The target is a bacterial L,D-TPase catalytic domain-containing protein.

Target sequence: MALGTAVAAAEPQLTLQQTARRLPQTGDPIWLLSLHVNEETVMHFDAVSGRAHRQDANRHQTGSLAPLPPGTYSVGEVEPLGPTDPAELGPLWIGIEPRFATGRGHLGIHLDPSANRNANSGTLGCIGLINPEAMADLASLVEQRQVRTLQVMN

Starting nanobody, numbered sequentially along the chain: QVQLVESGGGLVQAGGSLRLSCAASGSISSSSRMGWYRQAPGKQRELVATIYGDGSTRYADSVKGRFTISRDNAKNTVYLQMNSLKPEDTAVYYCRHKEFHTDGAYEYWGQGTQVTVSS

The two are predicted to dock like this:
């Protein structure tokens, strides 16, 4: 049995794991998004997922506002967003697709411009990065390293 | 829900032209981007052309100057005018509609239409 991560040899992957830290203004739990290359962590990013008050809701249920469910996801291409796209998603989108059955869909990794700022802090289930520069760095690394796998640990 | 209906595929000789159509039904968001992808046997699906909500376009290098994407907003239809066709353009062509909402990305695909270019 793998220790909660299925990693192909030499293949880069992302992991997401909840930490004990919280955003100071809005109380969202901080999730740690980590990039692993050759089983070594080479970068990590603070993130949010779901709404702060929905963390214990059913993570497989459509409309729950809970964090995305644990499991293995495919990571798509980086896509720029523009003025006709929802501002809540920020300027960059990285789609993620569950490799397992779930009621959750339409998921991705994006900047959460509301993080730690107001009642819209958190996401509706996506992985929201807190820092715009971190989102740009993640997008560059996903393209550069051809990252195709995300493991959501808990 | 958005449903996509493709038409216009077929067999054509090299140097010829075809016009593909993709009619979208249902509500179309201002975040919409519609486009064409193709998949040749034994190859991965690749972008051909995309038209964005603001009317801007993007093309694969292999089709620039030969293919033109356009949109008729009144009909919710996108077109791919394919000129100077080459045997290398033989593929199944798929219409794709993608739009964004605050809860994420919504992506819809047509059934595909075969384009065969004979020498």
């Amino acid at each position: 049995m793998a220790l909660g991560t299925a990693v192909a040899a030499a293949e880069p992957q992302l992991t997401l794991q909840q930490t004990a830290r919280r955003l100071p203004q809005t109380g969202d739990p901080i999730w740690l998004l980590s990039l692993h290359v050759n089983e070594e962590t080479v970068m990590h990013f603070d993130a949010v997922s779901g709404r702060a008050h929905r963390q214990d809701a059913n993570r497989h249920q459509t409309g729950s506002l809970a964090p995305l469910p644990p499991g293995t996801y495919s990571v798509g291409e980086v896509e720029p967003l523009g003025p006709t796209d929802p501002a809540e998603l920020g300027p960059l989108w990285i789609g993620i697709e569950p490799r397992f059955a779930t009621g959750r869909g339409h998921l991705g990794i994006h900047l959460d411009p509301s993080a730690n700022r107001n009642a819209n802090s958190g996401t509706l289930g996506c992985i929201g990065l807190i820092n715009p520069e971190a989102m740009a760095d993640l997008a560059s690394l996903v393209e550069q390293r051809q990252v195709r796998t995300l493991q959501v640990m808990n | 829900q958005v449903q996509l209906v493709e038409s216009g595929g077929g067999l054509v000789q090299a140097g010829g032209s075809l016009r593909l159509s993709c009619a979208a039904s249902g509500s179309i968001s201002s975040s919409s981007r519609m486009g064409w992808y193709r998949q040749a046997p034994g190859k991965q699906r690749e972008l051909v052309a995309t038209i964005y909500g603001d009317g801007s376009t993007r093309y694969a290098d292999s089709v620039k100057g030969r293919f033109t994407i356009s949109r008729d907003n009144a009909k919710n239809t996108v077109y791919l005018q394919m000129n100077s066709l080459k045997p290398e353009d033989t593929a199944v062509y798929y219409c794709r509609h993608k739009e964004f909402h605050t809860d994420g990305a919504y992506e819809y695909w047509g059934q595909g239409t075969q384009v065969t270019v004979s020498s």

None of these binders has been made or assayed, and all structures and effects on binding are predictions.

The first candidate changes the binder by S31->A/K98->R, and predicted affinity decreases. In CDR1, S31 lies against the target's D85, whereas alanine rests on T84 instead. In CDR3, K98 forms a salt bridge with the target's E79, which arginine keeps while also packing against that residue. Nearby, the binder's S30 loses its backbone hydrogen bond to T84, and its F100 comes away from E79. These losses may outweigh the extra packing, though neither change can be blamed separately. The starting design remains the running best.

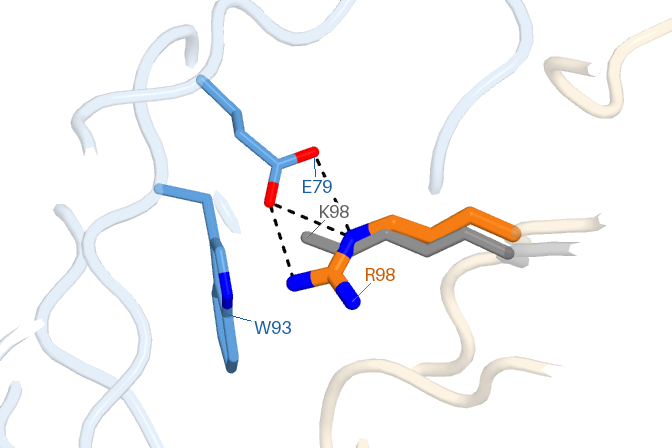
K98->R beside target E79 and W93, with the old side chain in gray, the new one in orange and the target's residues in blue. Each close-up shows one of several predicted models, with close polar atoms joined by dashes; the description keeps to bonds found in a majority of the models.

With S31->P/F100->Y, the modelled interaction stays about as strong. Proline gives up the contact with target D85. The binder's F100 sits among the target's E79, L81, P86, L89 and W93, a largely hydrophobic patch. Tyrosine keeps an aromatic ring against L81, L89 and W93, trades P86 for D85 and hydrogen bonds to E79. In CDR2, Y52 gains packing on target E79 and P80, and D54 on P80, but the binder's R33 loses its salt bridge to E79 and S30 its bond to T84. Gains and losses seem to cancel, and the pair is not kept.

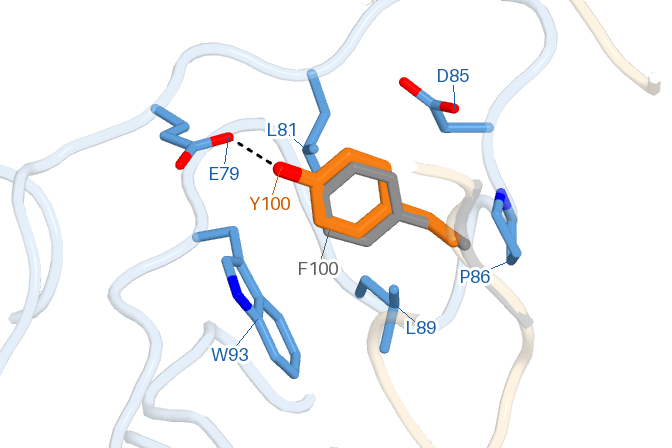
F100->Y among target E79, L81, D85, P86, L89 and W93.

S30->A, in CDR1, is expected to make little difference. This binder residue hydrogen bonds to the target's T84 through its backbone, and alanine does the same, so the serine hydroxyl appears dispensable. The running best keeps S30.

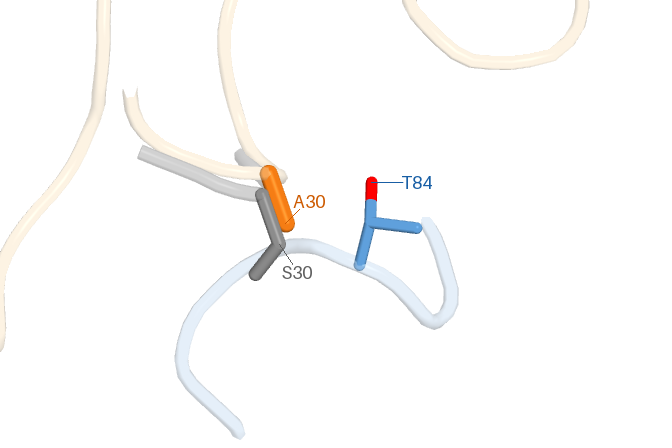
S30->A next to target T84.

Combining S30->A/R33->K gives a predicted loss. The binder's R33, also in CDR1, forms salt bridges with the target's E79 and D85. Lysine carries the same charge but makes neither bridge, bonding instead to the backbone of P80. A30 now only grazes T84, and the binder's F100 loses its packing on E79. Since S30->A is neutral alone, lysine is the likelier cause, perhaps because its single amino group cannot span the acids as arginine's broad tip does.

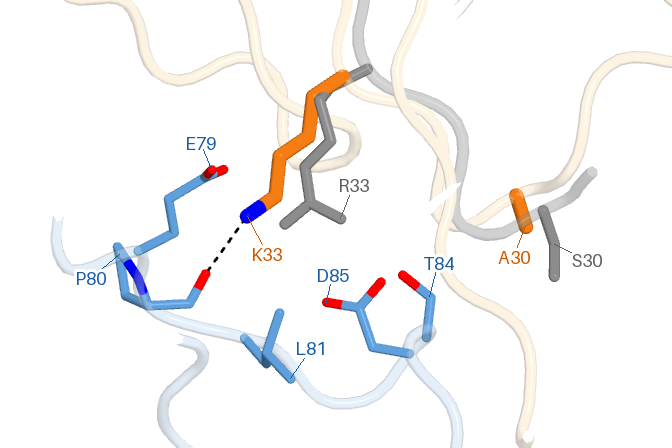
R33->K and S30->A with target E79, P80, L81, T84 and D85.

For R33->T, predicted affinity increases. The salt bridges give way to a hydrogen bond from threonine to target E79, and the surrounding contacts reorganize. The binder's S32 takes up a hydrogen bond to D85, while its Y52 bonds to E77 and packs against E79. Lost are the contacts of binder S30 with T84, S31 with D85 and F100 with E79. A short polar side chain plausibly lets CDR1 and CDR2 settle against this acidic loop better than a long one does, even at the cost of charge pairing. This candidate becomes the running best, and T33 is carried forward.

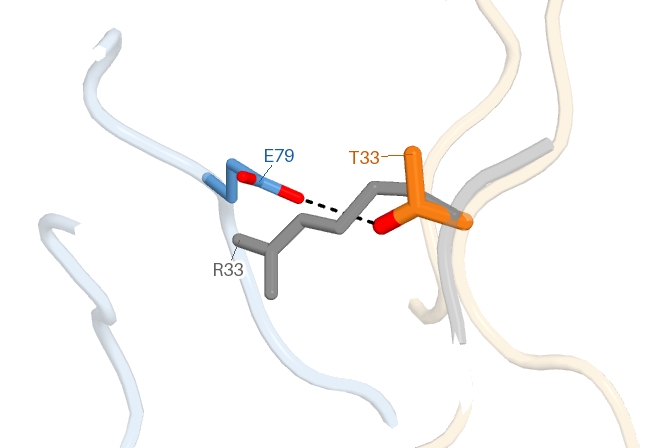
R33->T beside target E79, with the old binder laid onto the new pose.

K98->V/T102->P is expected to hurt badly. In the running best, these CDR3 residues meet acidic target side chains: K98 packs and pairs with E79, and T102 lies against E88. The candidate has no reliable predicted placement, so its contacts cannot be read. Valine cannot form the salt bridge and proline restricts the loop's backbone, and either could be responsible. Neither is kept.

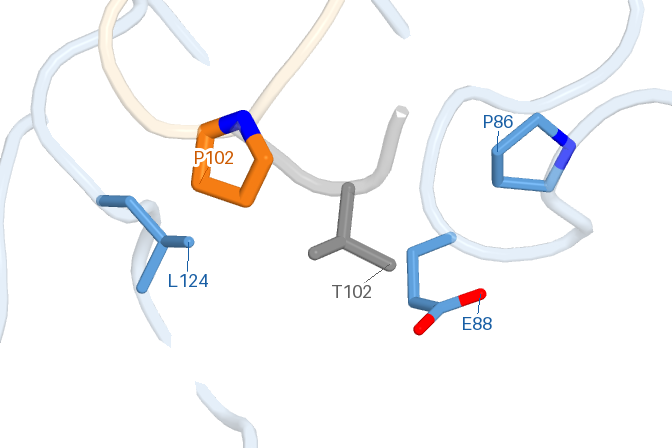
T102->P near target P86, E88 and L124, with the variant laid onto the earlier design's pose.

The pair D103->N/Y106->K makes the modelled interaction much weaker. In CDR3, D103 rests on the target's L124 and Y106 on the target's H106. Neither replacement holds a lasting contact, and the nanobody shifts position. Hydrogen bonds in the other loops go too: binder S32 to D85, T33 to E79 and Y52 to E77. This stretch of CDR3 may help set the orientation of the whole binder, although the changes cannot be told apart. The running best stands.

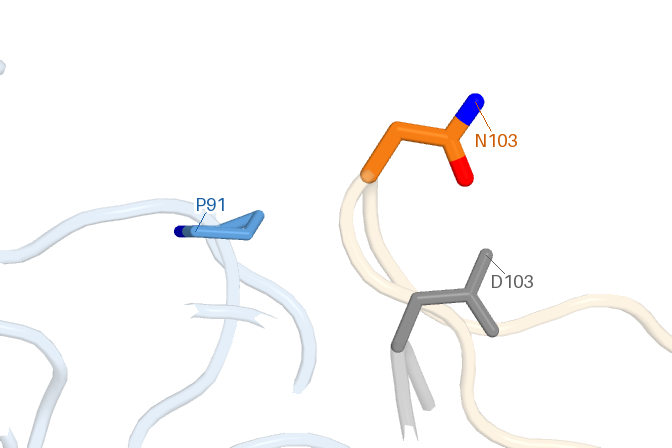
D103->N with target P91, the old binder laid onto the new pose.

D103->Y on its own brings a large predicted loss. Aspartate packs against target L124, and a ring might seem a better partner for leucine, yet no dependable binding arrangement emerges for the candidate. The position may lack room for tyrosine, or aspartate may help shape the CDR3 turn. The contacts do not settle this, and D103 stays.

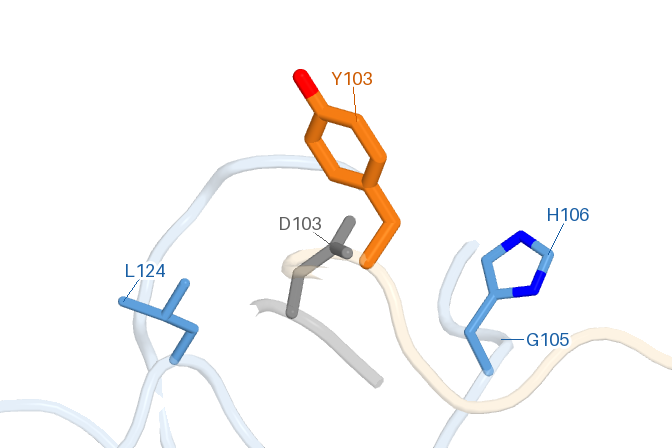
D103->Y near target G105, H106 and L124, with the variant laid onto the earlier design's pose.

With G53->V, predicted affinity decreases. This CDR2 glycine skims the target's P80, L81, G82, P83 and D85. Valine adds packing on L81, but the binder's S32 and Y52 lose their hydrogen bonds to D85 and E77, and its T102 moves from E88 to P86. A side chain here probably props the binder away from a loop that glycine can approach closely. The change is dropped.

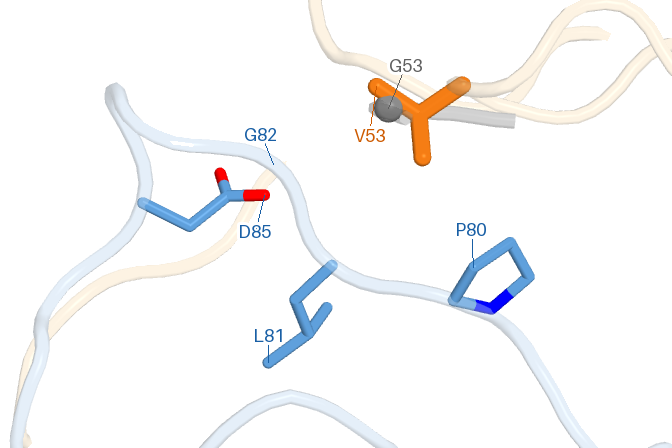
G53->V against target P80, L81, G82 and D85.

Y52->F/R58->K, both in CDR2, makes the modelled interaction stronger. Phenylalanine loses tyrosine's hydrogen bond to the target's E77 but keeps the ring against E79 and P80. Lysine preserves the salt bridge that arginine makes with E77. The new contact is a backbone-to-backbone hydrogen bond between binder G53 and target P80, which suggests that CDR2 now fits more snugly. The credit belongs to the pair, since neither change is tried alone. Both join T33 in the running best.

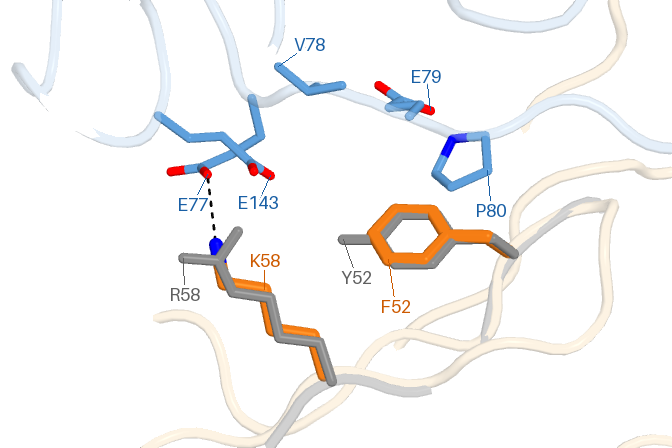
Y52->F and R58->K with target E77, V78, E79, P80 and E143.

For F100->E/Y106->S, predicted affinity decreases sharply. In the running best, F100 nestles among the target's L81, D85, P86, L89 and W93, and Y106 lies against the target's H106. With both CDR3 rings gone, the candidate's position on the target is uncertain. Glutamate would bring a negative charge into a hydrophobic patch edged by acids, and serine offers little packing surface, so both may contribute. The running best is unchanged.

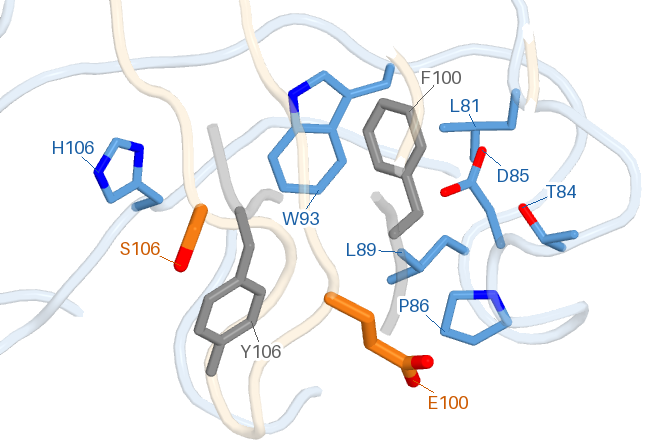
F100->E and Y106->S with target L81, T84, D85, P86, L89, W93 and H106.

E99->D/T102->S, which trims two CDR3 side chains, is expected to hurt. Binder position 99 has no persistent target contact with either acid, and S102 still lies against target E88 as threonine does. The differences show up elsewhere. The binder's S29 gains a hydrogen bond to T84, and S31 packs on G82 and bonds to the T84 backbone, while the bonds from binder S32 to D85 and G53 to P80 disappear. The contacts at the changed positions do not explain the result, which may reflect a small repositioning of the loops. The pair is set aside.

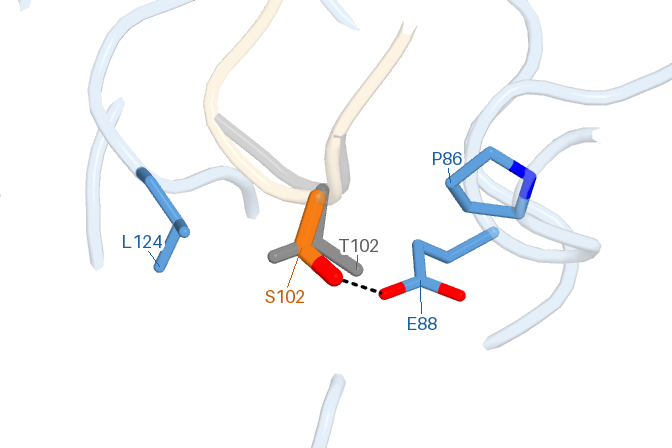
T102->S near target P86, E88 and L124.

The single change F100->R leaves the modelled interaction far weaker. Arginine forms salt bridges with the target's E79 and D85 and still packs on L81, L89 and W93. It loses P86, which the binder's T102 picks up. The new charge pairs evidently do not make up for the ring, probably because a charged group is costly to bury among leucines and tryptophan. That reading fits the predicted tolerance of tyrosine in the earlier pair. F100 is retained.

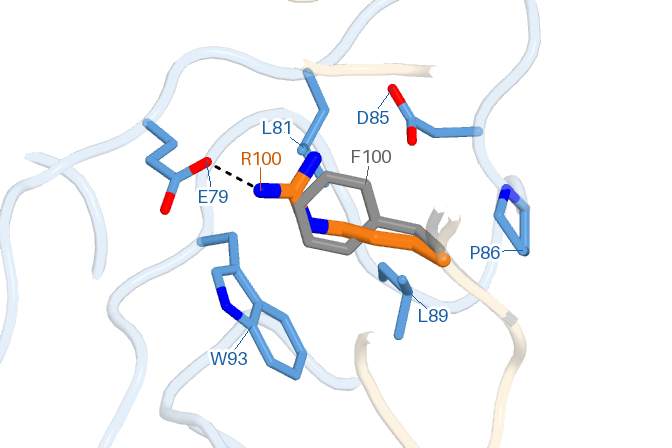
F100->R among target E79, L81, D85, P86, L89 and W93.

T33->H/Y106->L produces a large predicted loss. Histidine gives up threonine's hydrogen bond to target E79, instead packing on L81 and bonding to D85. Leucine still touches the target's H106, but without an aromatic face. A bulkier residue at binder position 33 may undo the fit that threonine allows, or the ring at 106 may matter, and this candidate cannot distinguish the two. Neither change is adopted.

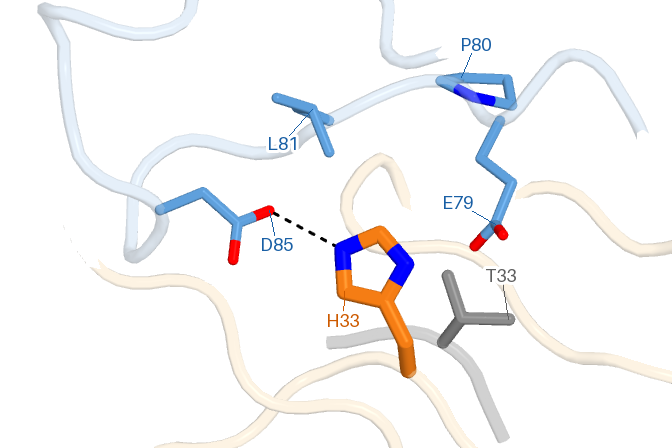
T33->H with target E79, P80, L81 and D85.

With S56->D, predicted affinity decreases steeply. This CDR2 serine only brushes the target's P80, yet the aspartate version cannot be placed on the target with confidence. So light a contact does not account for the effect. Repulsion is one possibility, since CDR2 faces the target's E77 and E79. The running best keeps serine.

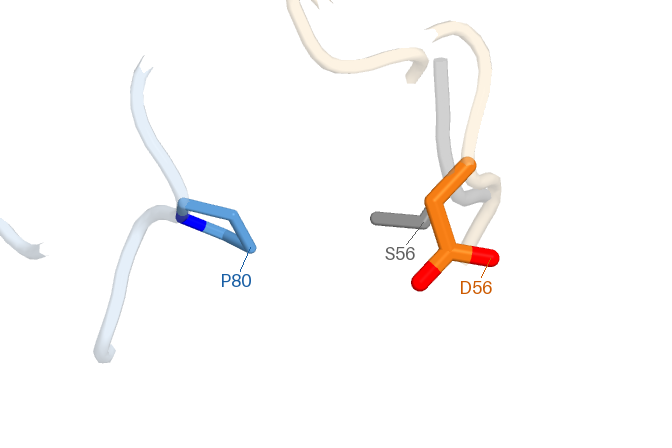
S56->D near target P80, with the variant laid onto the earlier design's pose.

F52->I/Y106->Q is expected to hurt greatly. The changes remove the CDR2 ring that covers target E79 and P80 and the CDR3 ring that meets target H106, and the prediction settles on no trustworthy complex. Branched isoleucine and polar glutamine may both be poor substitutes for a flat packing surface, though their shares of the effect are unknown. Both are discarded.

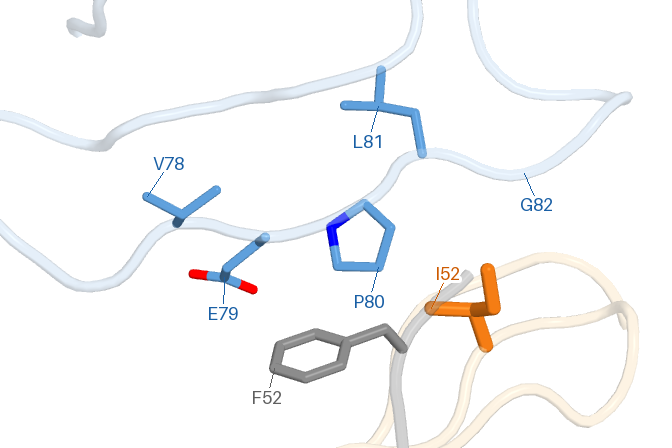
F52->I with target V78, E79, P80, L81 and G82.

Under G53->R/F100->I, the modelled interaction gets much weaker. In the running best, G53 bonds to the backbone of target P80, and F100 fills the patch around L81, L89 and W93. The candidate yields no convincing arrangement from which to read new contacts. Arginine may crowd a position where even valine is predicted to hurt, and isoleucine, though hydrophobic, may not cover the patch as a ring does. The pair is not carried forward.

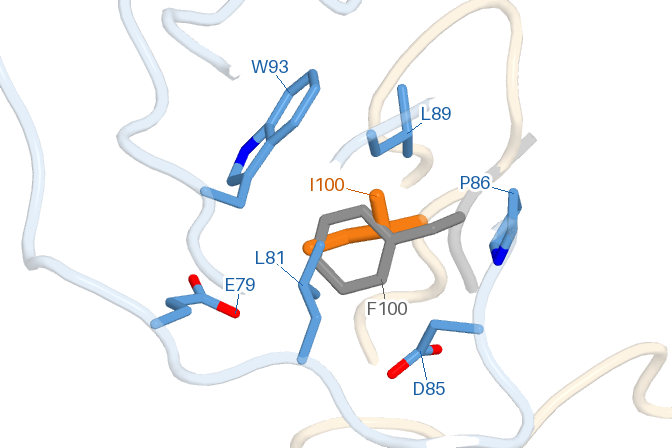
F100->I among target E79, L81, D85, P86, L89 and W93.

The best design overall carries R33->T/Y52->F/R58->K. It shows a large predicted gain over the start, and its interface is modelled with confidence.

Final sequence: QVQLVESGGGLVQAGGSLRLSCAASGSISSSSTMGWYRQAPGKQRELVATIFGDGSTKYADSVKGRFTISRDNAKNTVYLQMNSLKPEDTAVYYCRHKEFHTDGAYEYWGQGTQVTVSS

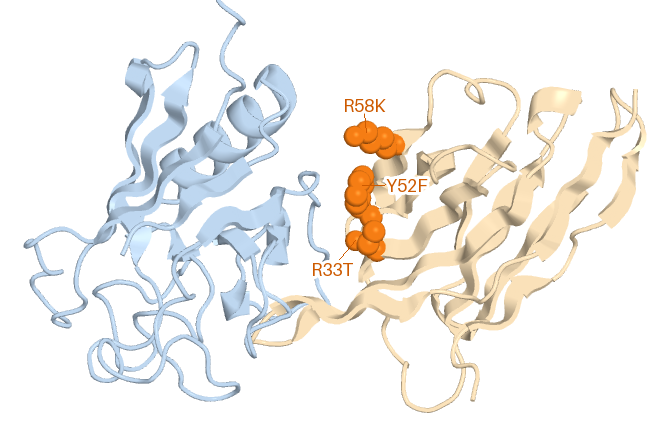
The whole final complex, with the target in pale blue, the binder in pale orange and the side chains that differ from the start as orange spheres.

Against this target, the predictions favor an aromatic ring at binder position 100, seated among the target's L81, P86, L89 and W93. Along the target's acidic loop, they favor short polar side chains in CDR1, with S32 bonding to D85 and T33 to E79, and lysines at 58 and 98 pairing with E77 and E79. CDR2 does best with a ring at 52 over E79 and P80, and a glycine at 53 that can reach the P80 backbone. The rest of the CDR3 contact comes from T102 on target E88, D103 on L124, A105 packing on W93 and bonding through its backbone to target H106, and Y106 against that same histidine. Every candidate that replaces Y106 shows a large predicted loss, but always alongside another change, so the case for its ring is only suggestive. The binder's E107 sits close to the target's like-charged E97, a possible liability that no candidate explores.

The predictions argue against a charge at binder position 100, added bulk at 53 or 103, an acid at 56 and, less firmly, large side chains at 33. They also give no reason to chase salt bridges for their own sake: the designs they favor hold the loops close to the target and keep a ring on its hydrophobic patch.